The target is the FlgD/Vpr Ig-like domain-containing protein from Poribacteria bacterium.

Target sequence: MDKIQALDSANLKPDSLTCQPRVFSPKGNAFSTHTTISFTLDQPANVSVKVYNVAGQLVEWMAQQQTFSSGKQAIRWNGRDSDGEVVATGLYIVTVTVGDQRQDKVVNVWNH

Starting nanobody (the binder), numbered sequentially: DVQLVESGGGLVQAGGSLRVSCAASGRRAYFKAMGWFRQAPGKEREFVAAIEWNVERTYYADSVKGRFTISRDSAKNTVYLQMNSLKPEDTAVYYCAATRRPPGNYYYDESGYSYWGQGTQVTVSS

In silico complex, binder last:
Amino acid sequence: MDKIQALDSANLKPDSLTCQPRVFSPKGNAFSTHTTISFTLDQPANVSVKVYNVAGQLVEWMAQQQTFSSGKQAIRWNGRDSDGEVVATGLYIVTVTVGDQRQDKVVNVWNH
Amino acid sequence: DVQLVESGGGLVQAGGSLRVSCAASGRRAYFKAMGWFRQAPGKEREFVAAIEWNVERTYYADSVKGRFTISRDSAKNTVYLQMNSLKPEDTAVYYCAATRRPPGNYYYDESGYSYWGQGTQVTVSS
């Protein structure tokens, strides 16, 4: 059970969201089959991580107000939606939210 | 439809070890997490352990930390519970549970899981 500091609004380190690789192939061609979503917390916090398509539709909800420890955190996205189906080739927006702080990163799913 | 089938229960002496497993099958058996609950006679079902499927993050009830280990088979929809240093107080029916809900802090609560197995009996004799 993690302790949480009183100043929640400063938990998500600015500009710390990365997705590596930025291009990946869930079906396992010449690219990696997943992308690693990383972000840094100054203190333990409840984090939501979501993936949207470019039309703004929710594709996957990777974490729902889940408690993460301080420091660099990582979650892997395998390019599948909430039903386990590989998403269409295209751009997707990864969103990390802590309280009222939000960071976004674009990743490219390439199914060729 | 989805089925969860537990196996590996049995009788073991205090201080011993036992491994239970739970295999998931059927359409839509794509889960975000799986876990174990247990129910002793006359008691409410209580949380034991859970594991997130993709990140493999684990959670344990305080009463089993350091003694029990939850793991999964990446090639199958199967979760395991390795139970070491067993005590008579661990005697219960052990239930496998699974959820398609996004990962969150609800893993400790029965209401976080939509799919349940029939249970397997674990009896620890003194």

All structures and effects on binding are computed estimates, untested by experiment.

## Trial 1

With Y59F, R100P and P103E, predicted binding deteriorates sharply. No reliable pose emerges. In the starting binder, Y59 hydrogen-bonds to target Q66, R100 forms a salt bridge with target D83, and P103 rests on target M62. The changes remove the hydroxyl, the positive charge and the ring involved, so any of them could be responsible.

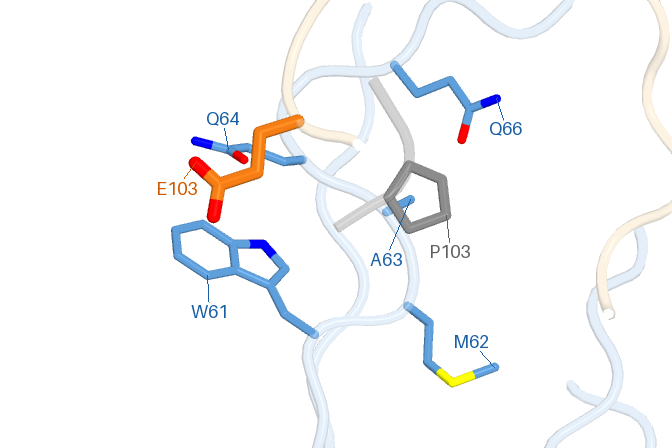
P103E overlaid on the earlier pose near target M62 and Q64, with the old side chain gray, the new one orange and target residues blue. These views use one predicted model apiece and draw its polar contacts as dashes; the description keeps to bonds found in a majority of the models.

## Trial 2

V55L and R57K together improve predicted target engagement and are carried forward. In the binder's CDR2 loop, L55 packs against target I75 as valine did, while K57 gives up arginine's contact with target F68 and only grazes T67. Leucine's longer reach may suit this hydrophobic patch, though neither change is tested alone.

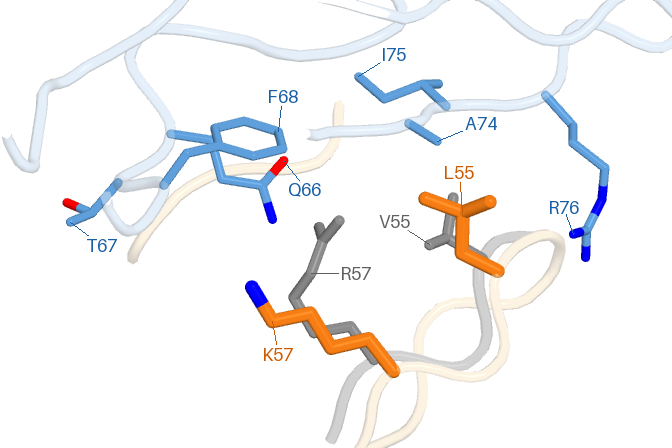
V55L and R57K beside target T67, F68 and I75.

## Trial 3

Against the best design so far, Y30E, N54S and Y59L greatly lower predicted affinity. The complex cannot be modeled with confidence. Beforehand, binder Y30 in CDR1 hydrogen-bonds to target N78 and lies against D83 and G84, N54 makes a backbone hydrogen bond with target R76, and Y59 brushes target Q66. Glutamate at 30 may be repelled by the acidic target loop.

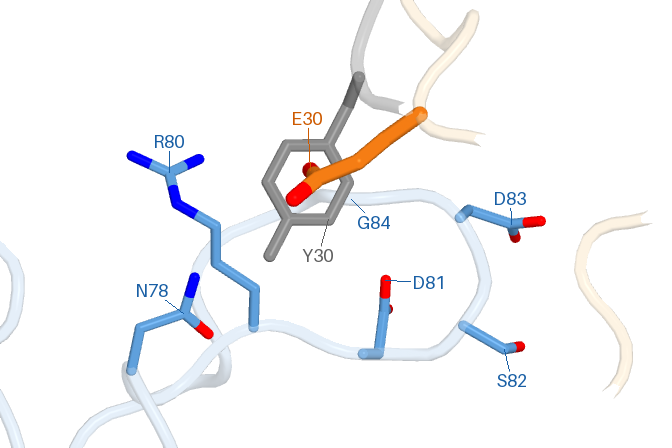
Y30E beside target N78, D83 and G84.

## Trial 4

K57L, P102L and G104S bring a large predicted loss in complex formation. The variant has no dependable pose. Binder K57 and G104 make only marginal contacts beforehand, whereas P102 in CDR3 packs against target W61 and Q64. Replacing proline and glycine could disturb the shape of that loop.

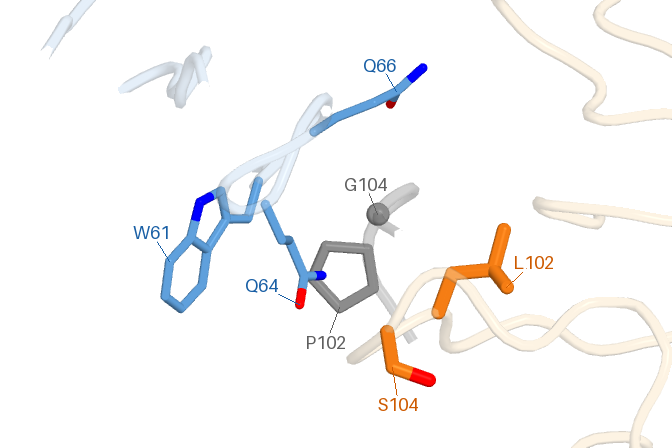
P102L and G104S near target W61, Q64 and Q66.

## Trial 5

When R28Y, Y30F and L55A are made, modeled binding goes far down. No clear binding arrangement is found. The binder loses the charge that pairs R28 with target D83, the Y30 hydroxyl suited to bonding with target N78, and much of the side chain covering target I75.

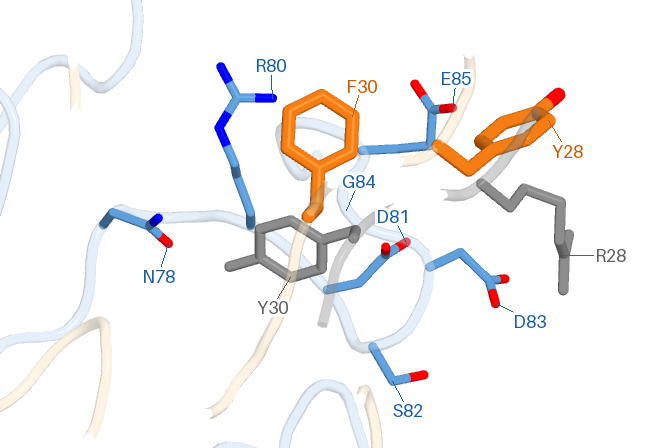
Y30F and R28Y along the target loop from N78 to E85.

## Trial 6

In the N54D, P102G and N105D variant, the binder's predicted hold is much weaker. Its placement is uncertain. Previously, binder N54 makes a backbone hydrogen bond with target R76, P102 packs against target W61 and Q64, and N105 hydrogen-bonds to target Q65 and T67. Aspartate cannot donate hydrogen bonds as asparagine does, and glycine may loosen CDR3.

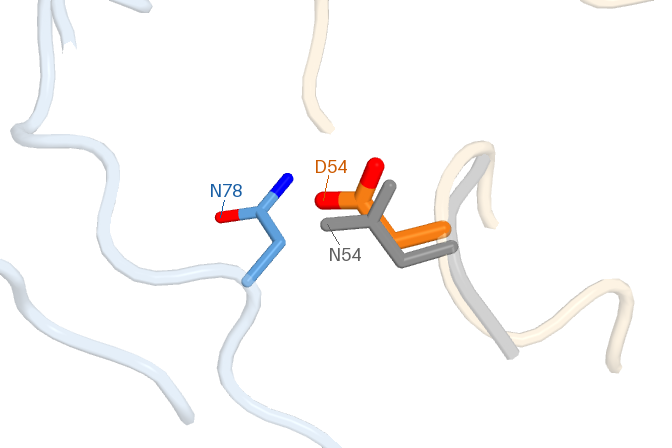
N54D overlaid on the earlier pose near target N78.

## Trial 7

With M34E, E52Q and D109G, predicted binding improves, and all three are kept. Binder Q52 preserves glutamate's hydrogen bond to target Q66 without the charge, while positions 34 and 109 have no lasting target contact before or after. Elsewhere, binder E56 gains a salt bridge with target R76 as N54 loses its backbone bond there. The new ion pair may help, but its link to these changes is unclear.

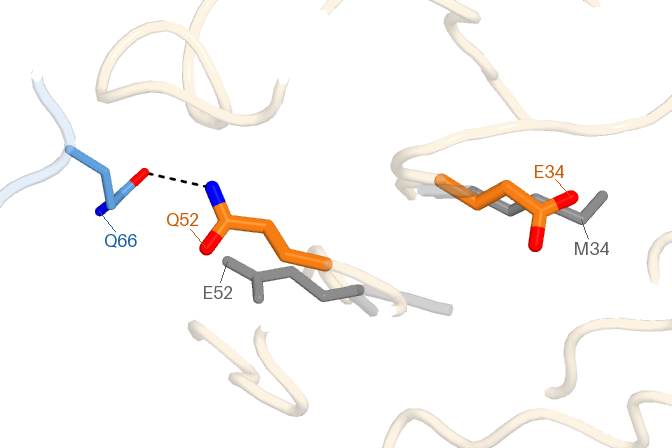
E52Q and M34E, shown with target Q66.

## Trial 8

Y30F, N54S and G104L reduce predicted engagement relative to the best design so far. The binder shifts, and F30 meets target R80 in place of S82, D83 and G84. Binder S54 trades packing on target M62 for a backbone bond with R76, and L104 loses glycine's backbone bond to target Q66. Binder R27 and R28 find new polar partners, but these apparently do not offset losses that include the R100 salt bridge and P103's contacts.

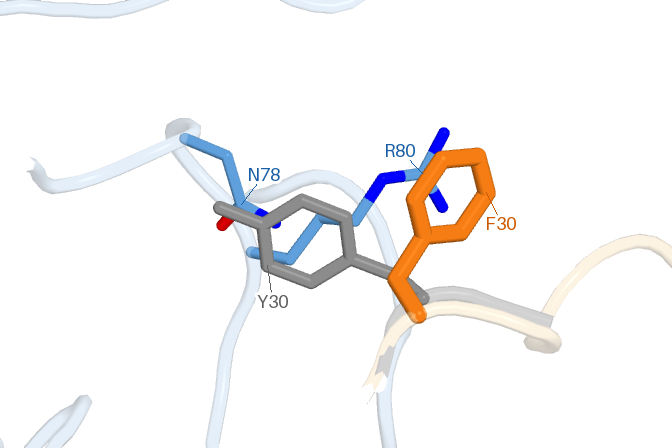
Y30F near target N78 and R80, with the old binder overlaid on the new pose.

## Trial 9

Y30I, N54L and L55Y lower predicted affinity far below that of the best design so far. Binder I30 only skims target D83, and L54 still rests on target M62. Y55 keeps target I75 but loses leucine's contacts with A63, Q66 and F68, suggesting that a ring fits this patch poorly. Binder Q52 also loses its bond to target Q66.

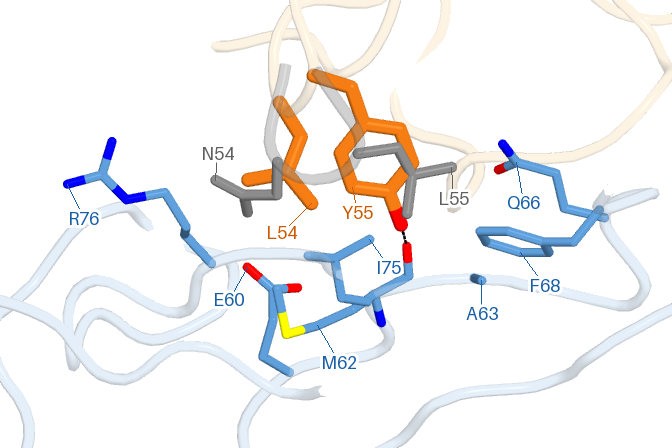
L55Y and N54L near target M62, A63, F68 and I75.

## Trial 10

For R100K, P102F and N105Y, the predicted consequence is a large loss of binding. No trustworthy pose results. Lysine retains the charge that binder R100 offers target D83, but with a different geometry. Bulky rings may crowd the sites where binder P102 meets target W61 and N105 hydrogen-bonds to target Q65, Q66 and T67.

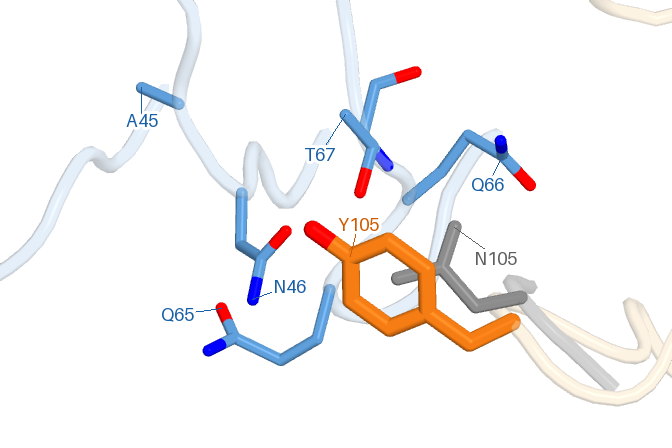
N105Y overlaid on the earlier pose near target Q65, Q66 and T67.

## Trial 11

When N54Q, T99N and Y106F are made, predicted binding goes up, and the changes are retained. Binder Q54 keeps asparagine's packing on target M62 and adds a hydrogen bond to E60 and a backbone bond with R76, plausibly helped by its extra length. Positions 99 and 106 make no steady target contact in either form. In CDR3, P102 spreads onto target M62, A63 and Q64, while P103 loses its contacts and N105 its bond to target Q65.

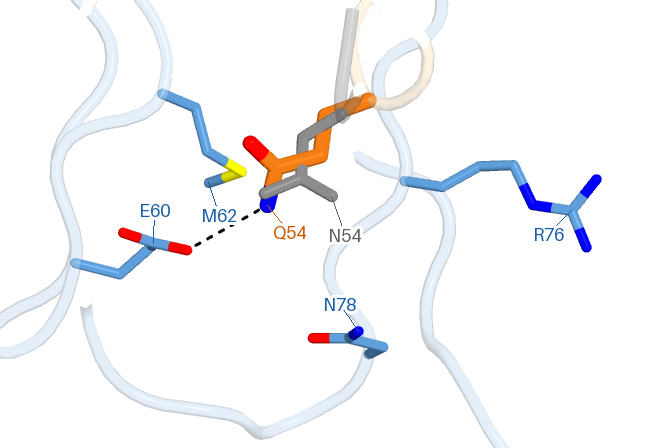
N54Q among target E60, M62 and R76.

## Trial 12

With R28K, Y30G and K57R, the modeled hold on the target is far weaker. Binder G30 lacks tyrosine's bond to target N78 and its packing on D83 and G84, and K28 loses an already faint contact with D83. R57 exchanges packing on target F68 for a bond to the T67 backbone. Binder R100's salt bridge also disappears, so a loosened grip on the acidic loop may outweigh the bonds gained elsewhere.

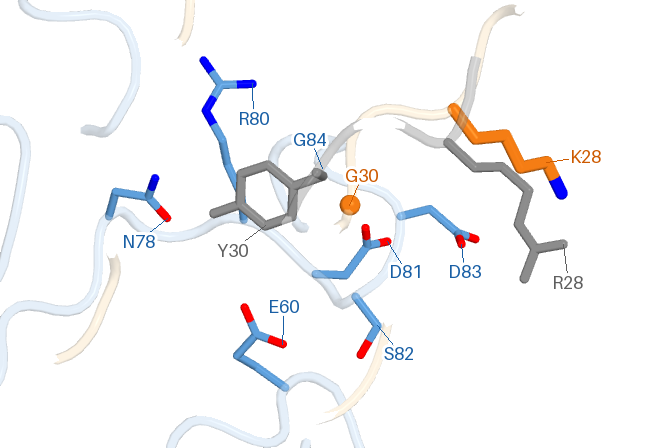
Y30G and R28K near target N78, S82, D83 and G84.

## Trial 13

With Y30D, K32S and Y59D, predicted binding deteriorates steeply. The model yields no convincing pose. Serine cannot replace the salt bridge from binder K32 to target E60, and aspartate lacks the reach of binder Y59 toward target Q66. D30 would also bring negative charge close to target D83.

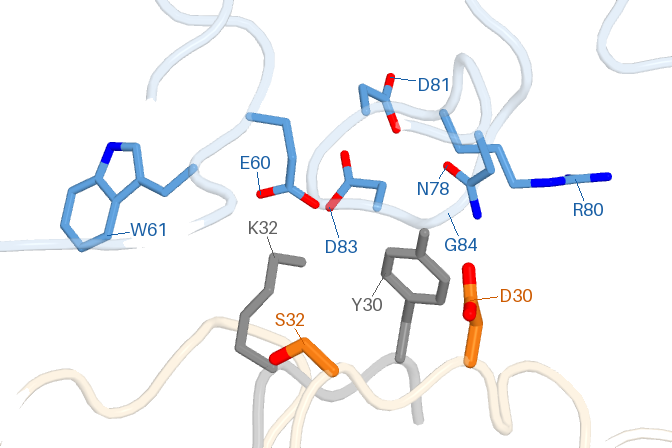
Y30D and K32S near target E60, N78 and D83.

## Trial 14

Q54H, L55V and G109S reduce predicted engagement. Binder H54 retains contact with target E60 and M62 but loses the backbone bond with R76. The shorter V55 touches target F68 without reaching A63 or I75, and position 109 still has no steady contact. Binder Y30 also loses its bond to target N78. New bonds from binder K32 and N105 apparently fail to compensate.

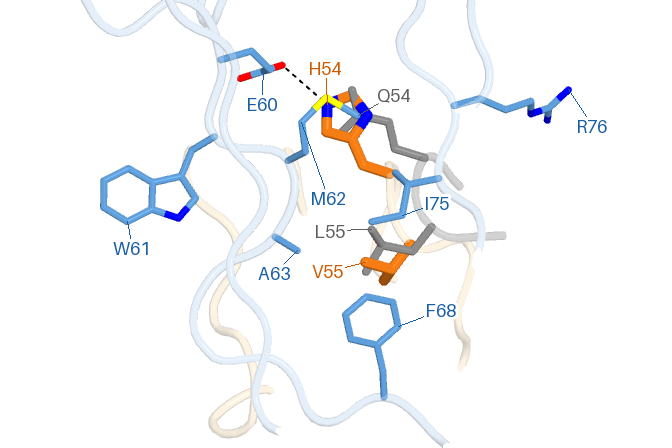
Q54H and L55V near target E60, M62, F68 and I75.

## Trial 15

Relative to the best design so far, L55F, Y59Q and Y107E lower predicted affinity substantially. Binder F55 leaves target A63, F68 and I75 for Q66, again suggesting a poor fit for a ring. Binder Q59, E107 and Q52 all lose the earlier contacts with target Q66, and Q54 loses its bond to target E60. Binder W53 newly meets target H34 and R76, evidently too little to make up the difference.

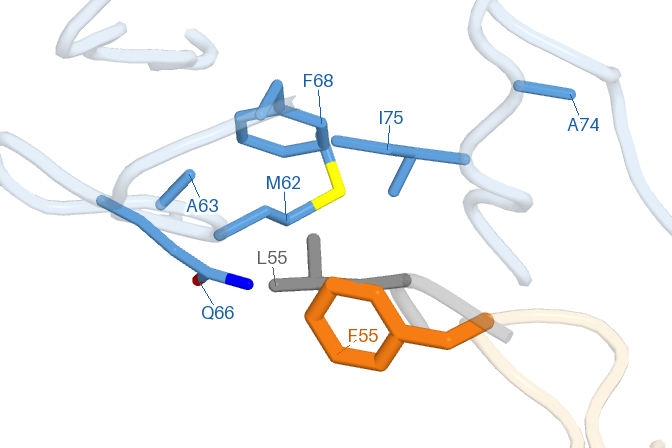
L55F near target A63, Q66, F68 and I75.

## Trial 16

E56W, K57N and R101Y produce a large loss in computed binding. No pose is well defined. Tryptophan cannot keep the salt bridge from binder E56 to target R76, and asparagine offers less aliphatic surface than K57 lays on target F68. Binder R101 has only a glancing contact with target W61, leaving its role unclear.

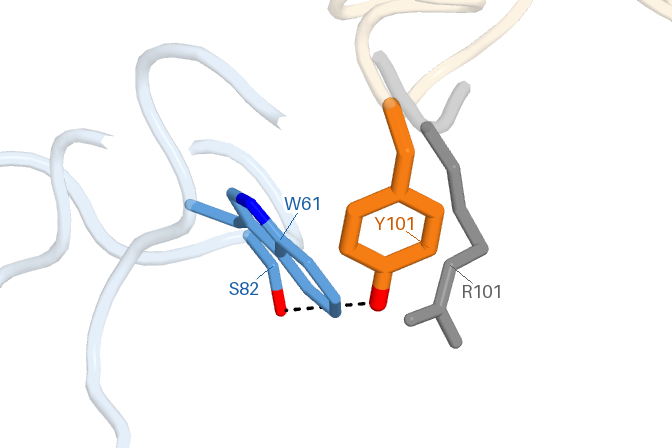
R101Y near target W61 and S82.

## The final design

The best design overall comes from trial 11 and is predicted to bind far better than the start, with a confidently modeled interface. It carries M34E, E52Q, N54Q, V55L, R57K, T99N, Y106F and D109G.

Final sequence: DVQLVESGGGLVQAGGSLRVSCAASGRRAYFKAEGWFRQAPGKEREFVAAIQWQLEKTYYADSVKGRFTISRDSAKNTVYLQMNSLKPEDTAVYYCAANRRPPGNFYYGESGYSYWGQGTQVTVSS

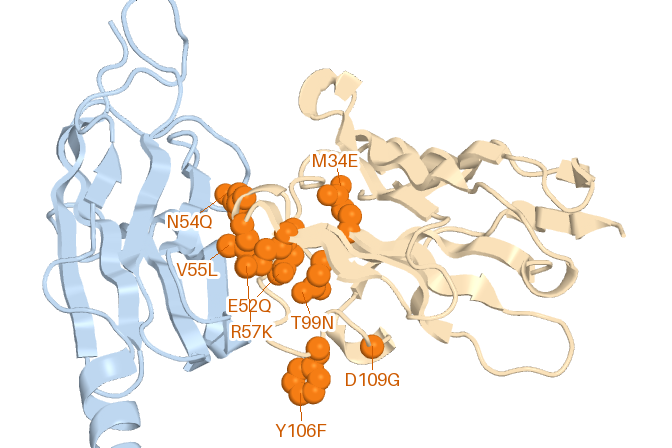
The final complex, with the target pale blue, the binder pale orange and side chains that differ from the start as orange spheres.

## What the target favors

Because every trial combines changes, preferences at single positions are inferences. Along the target's strands, the predictions favor leucine at binder position 55 to cover A63, F68 and I75, with K57 alongside on F68. They favor glutamine at 54 to bridge E60, M62 and R76, and proline at 102 against target W61 through Q64. Target Q66 and T67 suit neutral polar partners: binder Q52, Y59 and N105, supported by packing from Y107.

Charges are best matched, with binder K32 facing target E60, E56 facing R76 and R100 facing D83. Tyrosine at binder position 30 both bonds to target N78 and covers D83 and G84, and every variant replacing it fares worse.

The predictions argue against acidic residues at binder position 30, smaller or aromatic side chains at 55, replacing Y59, P102 or N105, and breaking the salt bridges.